Designing a minibinder against a STAS domain protein

The surface covered by the binder was a set of helices and an adjoining loop on a STAS domain-containing protein from Pirellulaceae. All structures and outcomes here were computed, so even the plausible binding effects remain unmeasured predictions.

Target sequence: MVPSRREKTDIRLDDSVLVVAPTTKSISTRKHAKYFSADVAEHLTPTAVSRLRRVVIDLSGVQWVSSAGLNELIHLHSLARSAGTEMHLLGVCEAIRDVLRITRLERIFDVELSSWESASRSAEELNPSAS

Starting binder, 64 residues: PNTVPGIEPSINKYDNGGIIEYLILFFDEKTDEMVMISYMLEAKTEKEALELGYKELREYLARQ

Modelled complex:
Amino acid sequence: MVPSRREKTDIRLDDSVLVVAPTTKSISTRKHAKYFSADVAEHLTPTAVSRLRRVVIDLSGVQWVSSAGLNELIHLHSLARSAGTEMHLLGVCEAIRDVLRITRLERIFDVELSSWESASRSAEELNPSAS
Amino acid sequence: PNTVPGIEPSINKYDNGGIIEYLILFFDEKTDEMVMISYMLEAKTEKEALELGYKELREYLARQ
């Protein structure tokens, strides 16, 4: 296996919805955040976006996003909006949700309030029953 | 001349119903930690938005 200098991002198209998932547990360094945003931005050109109804950033496997990561998410949101599509965050854990709330970015991202937020209202739902 | 050493801005432009707004993140160059966000800056140019954002940043830092 050839080691990569940059983190891979899982990108797929599902019926006019671009679904993007970081393959790491965190978006920590400035370099890592830039690689992630560059991968997504390739799909946010005006030509590419004409085929898209929405962009979903799936953070369900992500436990932490640094300030650099947050900056890149904001940049991508600005890009998506200027290209005429919506960007939503999915699977945002409580730690990341707290950062978005403290920085007052929840309304900008229009965070998809998934099962994670519902699970956070009940401590029992923080324990995976399938494991 | 209005910059703050060691703090780097990232500026983003939004068209909000014909009204241009800027969102600026200020982060520490060494740690990549966010220091402050300035948003809903109604400015005519990116340069003007940065000037307003740095004014807010300096006021914020003075309160620390």

Every change was made in the binder, and each variant was compared with the parent sequence, meaning the best design up to that point.

1. E8D, M34E and Y39H together gave a poorer predicted binder. They shortened an acid in the first strand, put a charge in a loop and shrank a ring in the third strand. Neither the start nor this variant could be placed reliably on the target, so contacts offered no explanation.

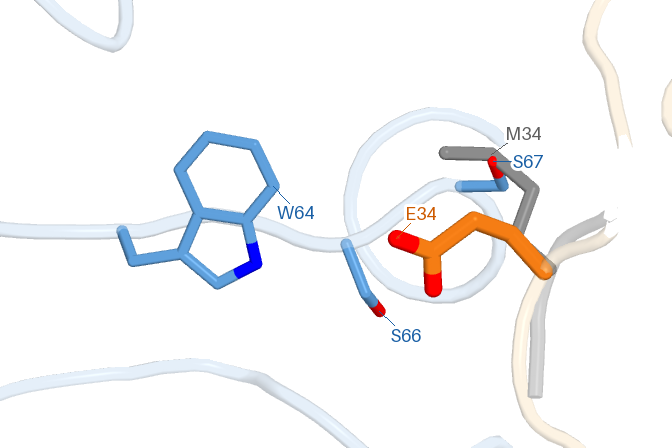
M34E near target Trp64, Ser66 and Ser67, with the old binder overlaid on the new pose, the old side chain in gray, the new one in orange and target residues in blue. In every panel, a dashed line is a polar contact in that particular model; only those that persist from model to model count as bonds in the text.

2. Y14G with I37V was predicted to weaken binding. Removing a first-strand ring and trimming a loop residue left the binding mode just as uncertain, and the start remained the parent sequence.

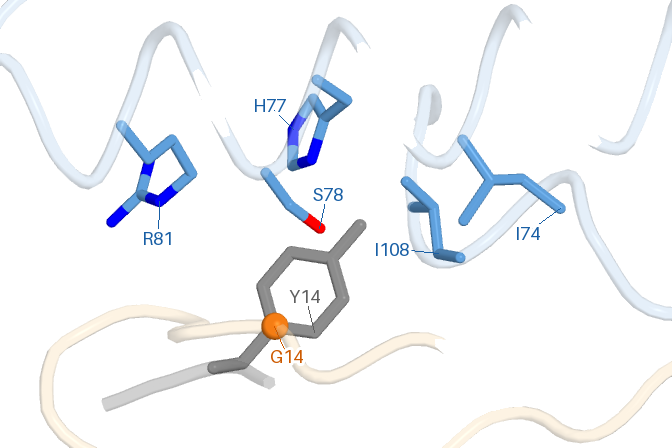
Y14G with target Ile74, His77, Ser78, Arg81 and Ile108.

3. With F27M, the modelled interaction got much stronger. A well-defined complex appeared, with the binder's Met27, in the second strand, resting against target Ser67 and Ala68. A flexible, unbranched side chain may have fitted beside these small helical residues better than a rigid ring. F27M was carried forward.

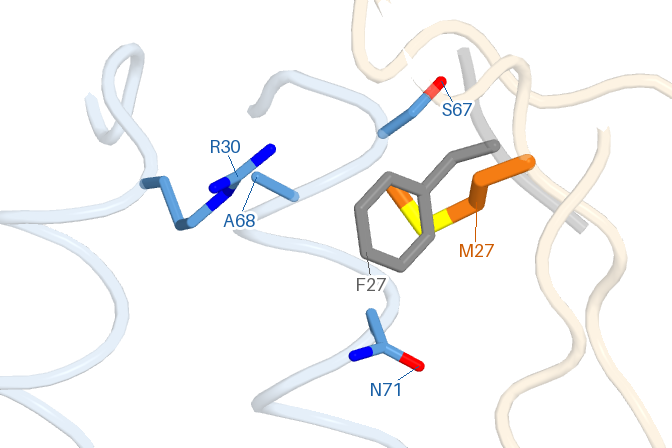
F27M with target Arg30, Ser67, Ala68 and Asn71.

4. N2P plus Y39L was computed to be unfavorable. Binder position 2 made no lasting contact as either residue. The binder's Tyr39 had hydrogen bonded to the backbone of target Arg104 and touched Ile108, and leucine did neither. That loss was the likelier cause, although the changes were not separated.

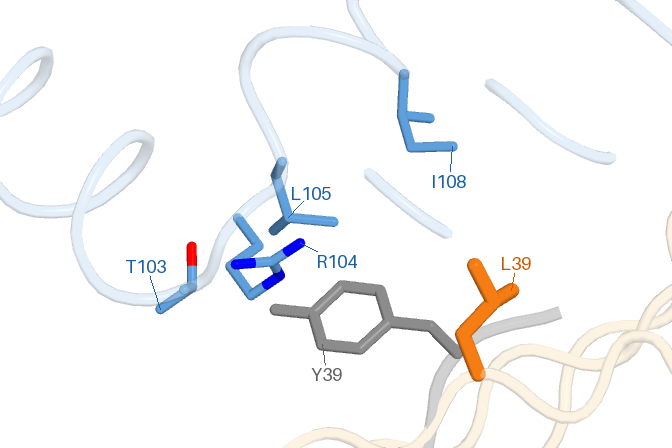
Y39L with target Thr103, Arg104, Leu105 and Ile108.

5. The combination of S10N, N12Y and E46R was predicted to be advantageous. In the binder's first strand, Asn12 had touched only target Ile74, whereas Tyr12 lay against Ile74, His75 and Ser78 and hydrogen bonded to Asn71, including its backbone. Binder position 10 traded a hydrogen bond to target Asn71 for simple packing, and position 46, in the helix, stayed out of the interface. Tyrosine's broad ring and polar tip looked like the main gain, but this variant could not prove it. All three changes entered the parent sequence.

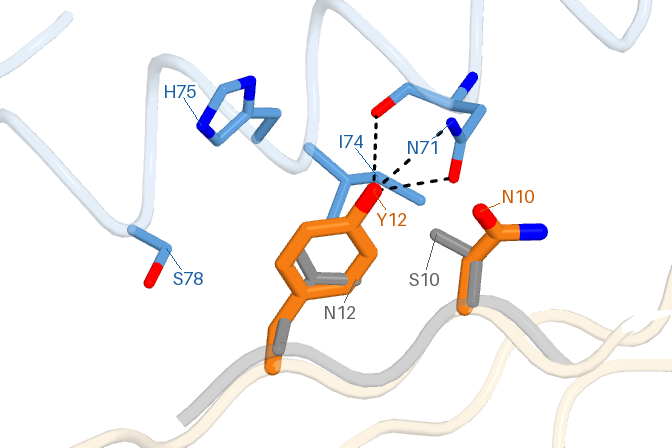
N12Y and S10N with target Asn71, Ile74, His75 and Ser78.

6. K13N and L23I made a much poorer predicted binder. The backbone of the binder's Lys13 had hydrogen bonded to target Ser78, which Asn13 only grazed. In the second strand, Leu23 had leaned on target Ile74, while Ile23 met Ile108 instead. The binder's Tyr12 also lost its bond to the target backbone, and Met27 left target Ala68 and Asn71. The sheet seemed to have shifted, and either change could have been responsible.

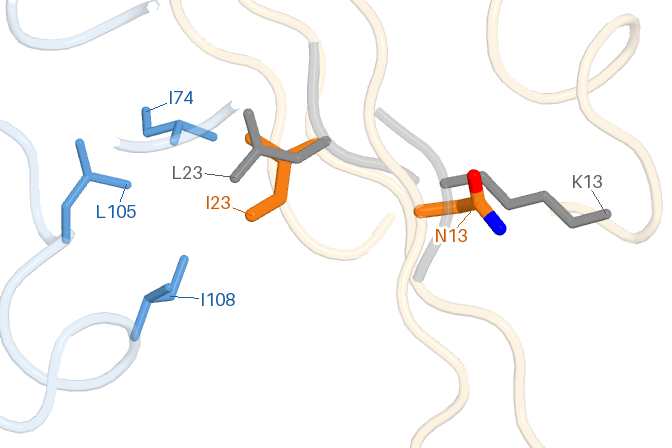
L23I and K13N with target Ile74, Leu105 and Ile108.

7. N10Q, Y12F and E33A were predicted to be severely damaging, and the complex was no longer modelled reliably. Phenylalanine lacked the hydroxyl of the binder's Tyr12, which probably served in bonding to target Asn71. However, the binder's Asn10 had also touched Asn71, and its Glu33 had brushed target Ser67, so the hydroxyl could not take all the blame.

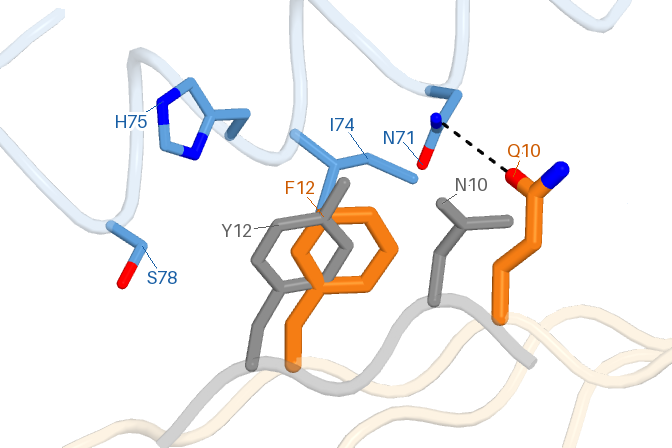
Y12F and N10Q with target Asn71, Ile74, His75 and Ser78.

8. Y39Q alone was computed to be highly unfavorable. In this parent sequence, Tyr39 lay against target Arg104 and hydrogen bonded to the backbone of Thr103 and Arg104. Glutamine kept no steady contact, and the salt bridge from binder Glu8 to target Arg30 also disappeared. Polarity evidently was not enough, perhaps because the position needed tyrosine's size and rigidity.

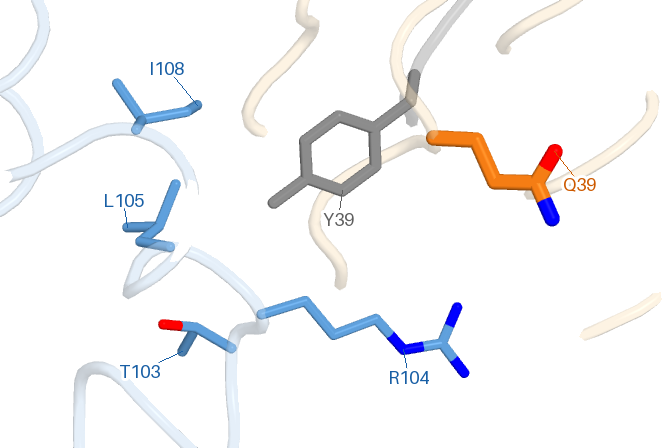
Y39Q with target Thr103, Arg104, Leu105 and Ile108.

9. I37P with R58E was predicted to strengthen binding greatly. The binder's Ile37 had touched target Leu105, whereas Pro37 sat against Thr103 and Arg104. Next to it, binder Ser38 gained a backbone-to-backbone hydrogen bond with target Thr103, and binder Leu23 reached target Leu105 and Ile108. These gains came despite the loss of the Glu8 salt bridge and of Tyr39's bond to target Thr103. Proline may have held the binder's loop in a shape suited to backbone pairing. Position 58, in the helix, made no lasting contact, but its contribution was not tested separately. Both changes were kept.

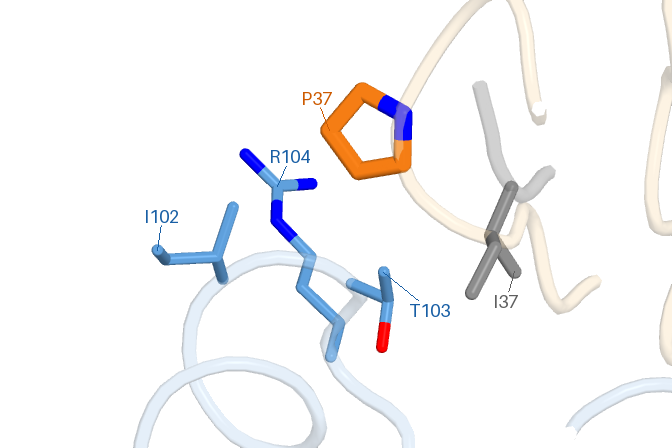
I37P with target Ile102, Thr103 and Arg104, the old binder overlaid on the new pose.

10. After Y12N, the modelled interaction became much weaker. The binder's Asn12 still touched target Ile74 and Ser78, but lost His75 and the hydrogen bonds to Asn71. Recovering the salt bridge between binder Glu8 and target Arg30 did not compensate. This reversal isolated the value of Tyr12, and suggested that asparagine was too short to span this stretch of helix.

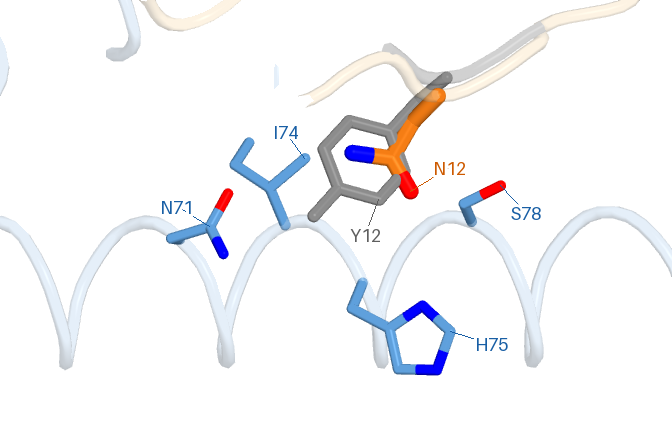
Y12N with target Asn71, Ile74, His75 and Ser78.

11. Y39H was predicted to weaken binding. By now the binder's Tyr39 only skimmed target Arg107, and histidine made no persistent contact. So small a difference did not really explain the result. Tyrosine may also have supported the binder's own structure.

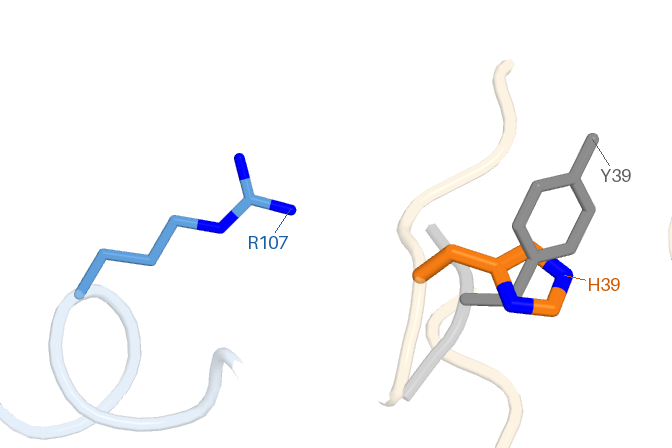
Y39H with target Arg107.

12. D32Y together with S38D produced a far poorer predicted binder, with no dependable placement on the target. Both sat in a binder loop, where Asp32 had rested against target Arg30, and Ser38 had bonded to the backbone of target Thr103 and touched Leu105. Losing an acid beside arginine could have hurt, as could pushing a negative charge toward a backbone carbonyl and a leucine.

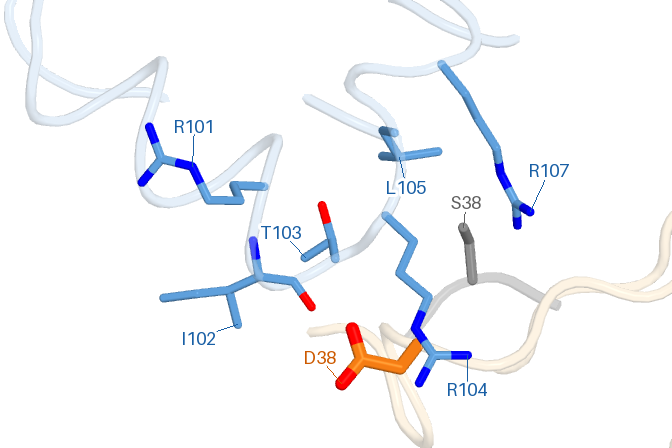
S38D with target residues Arg101 through Leu105 and Arg107, the variant overlaid on the earlier design's pose.

13. Y12R, N16G and M27E were computed to be strongly unfavorable. No trustworthy complex remained. The changes removed the binder's Tyr12 ring, the Asn16 side chain that had hydrogen bonded to target Arg81, and the Met27 side chain that had lain against target Ser67 and Asn71. Charges were probably costly at these packed positions, though the individual effects were unknown.

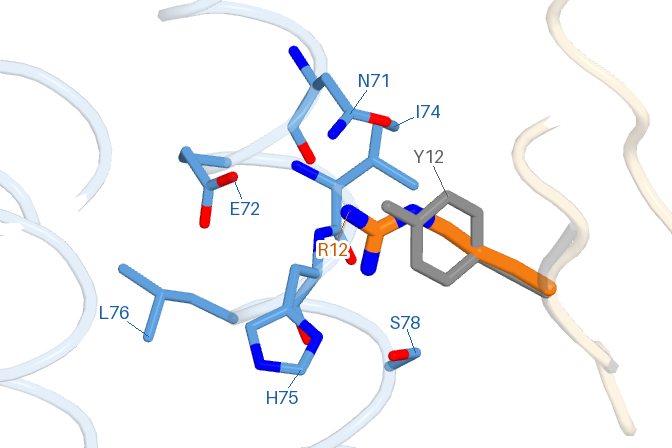
Y12R with target Asn71, Glu72, Ile74, His75, Leu76 and Ser78, the variant overlaid on the earlier design's pose.

14. D15N was predicted to be tolerated, with essentially no difference in binding. Both side chains at this first-strand position only grazed target Arg81, so the charge apparently mattered little. The parent sequence kept Asp15.

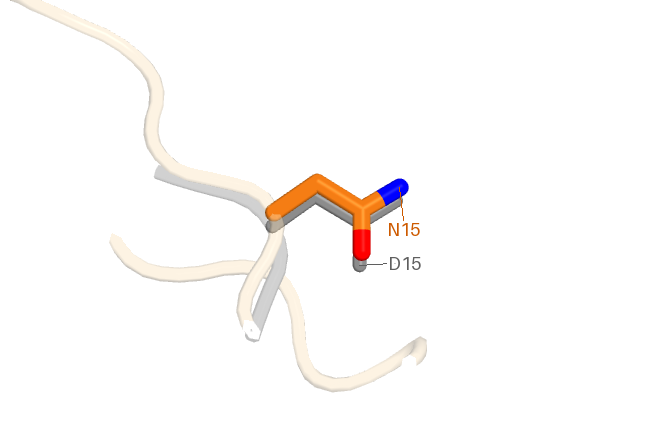
D15N, with no target residue near enough to be drawn.

15. With L25V and M27I, the modelled interaction weakened sharply. The binder's Leu25 had sat against target Asn71, while Val25 made only glancing contact with Asn71 and Ile74. Binder Ile27 kept target Asn71 but lost Ser67, and Leu23 came away from target Leu105. Both replacements branch close to the backbone and probably lacked the reach needed from the second strand.

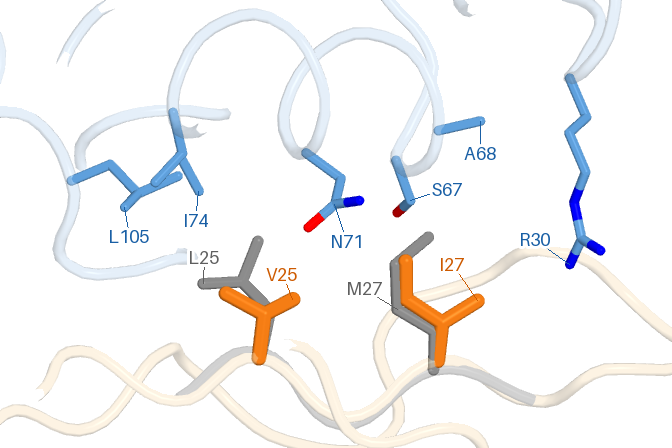
M27I and L25V with target Arg30, Ser67, Ala68, Asn71, Ile74 and Leu105.

16. N16Q and P37M were predicted to be very damaging, leaving the binder's placement uncertain. Its Asn16 had hydrogen bonded to target Arg81, and its Pro37 had nestled against target Thr103 and Arg104. A longer amide may have misplaced the bond, or methionine may have loosened the loop.

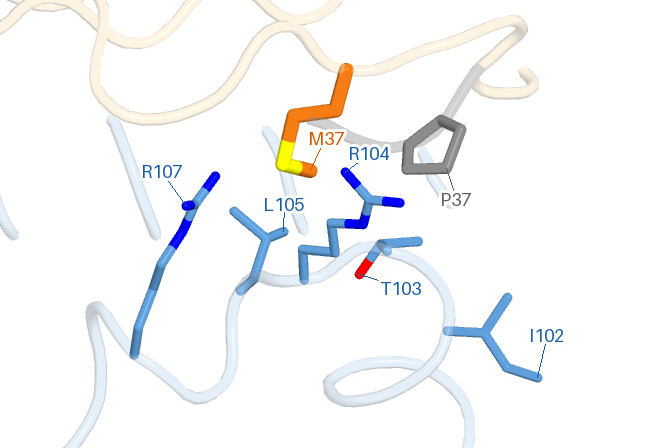
P37M with target Ile102, Thr103, Arg104, Leu105 and Arg107, the variant overlaid on the earlier design's pose.

The best design was variant 9, carrying S10N, N12Y, F27M, I37P, E46R and R58E. It was a far better predicted binder than the start, with a confidently modelled interface.

Final sequence: PNTVPGIEPNIYKYDNGGIIEYLILFMDEKTDEMVMPSYMLEAKTRKEALELGYKELEEYLARQ

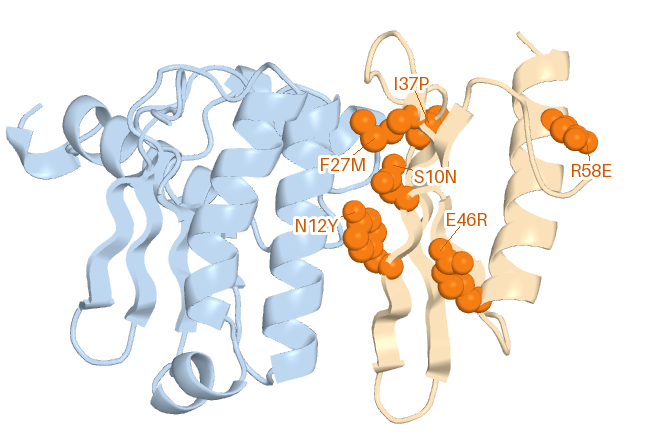
The whole final complex, with the target in pale blue, the binder in pale orange and side chains that differ from the start as orange spheres.

For this target, the predictions favored a binder sheet laid along the helix running from Ser67 to Arg81. The clearest side-chain preferences were tyrosine at binder position 12, combining ring packing with hydrogen bonds to target Asn71, and flexible methionine at 27, against target Ser67 and Asn71. In the final model, binder Leu23 and Met40 covered target Ile108, with Leu23 also reaching Ile74 and Leu105, and binder Leu25 met target Asn71. Binder Tyr14 and Asn16 supplied hydrogen bonds to target His77 and Arg81, respectively.

In the binder's loop, the predictions favored proline at 37 and small, neutral serine at 38 beside the backbone of target Thr103, with Asp32 near target Arg30, although none was tested alone. They argued against shortening Tyr12 or replacing Tyr39, even when the latter made little contact. Less conclusively, because the changes came in groups, they disfavored charges at binder positions 12, 27 and 38, and valine or isoleucine substitutions at 23, 25 and 27.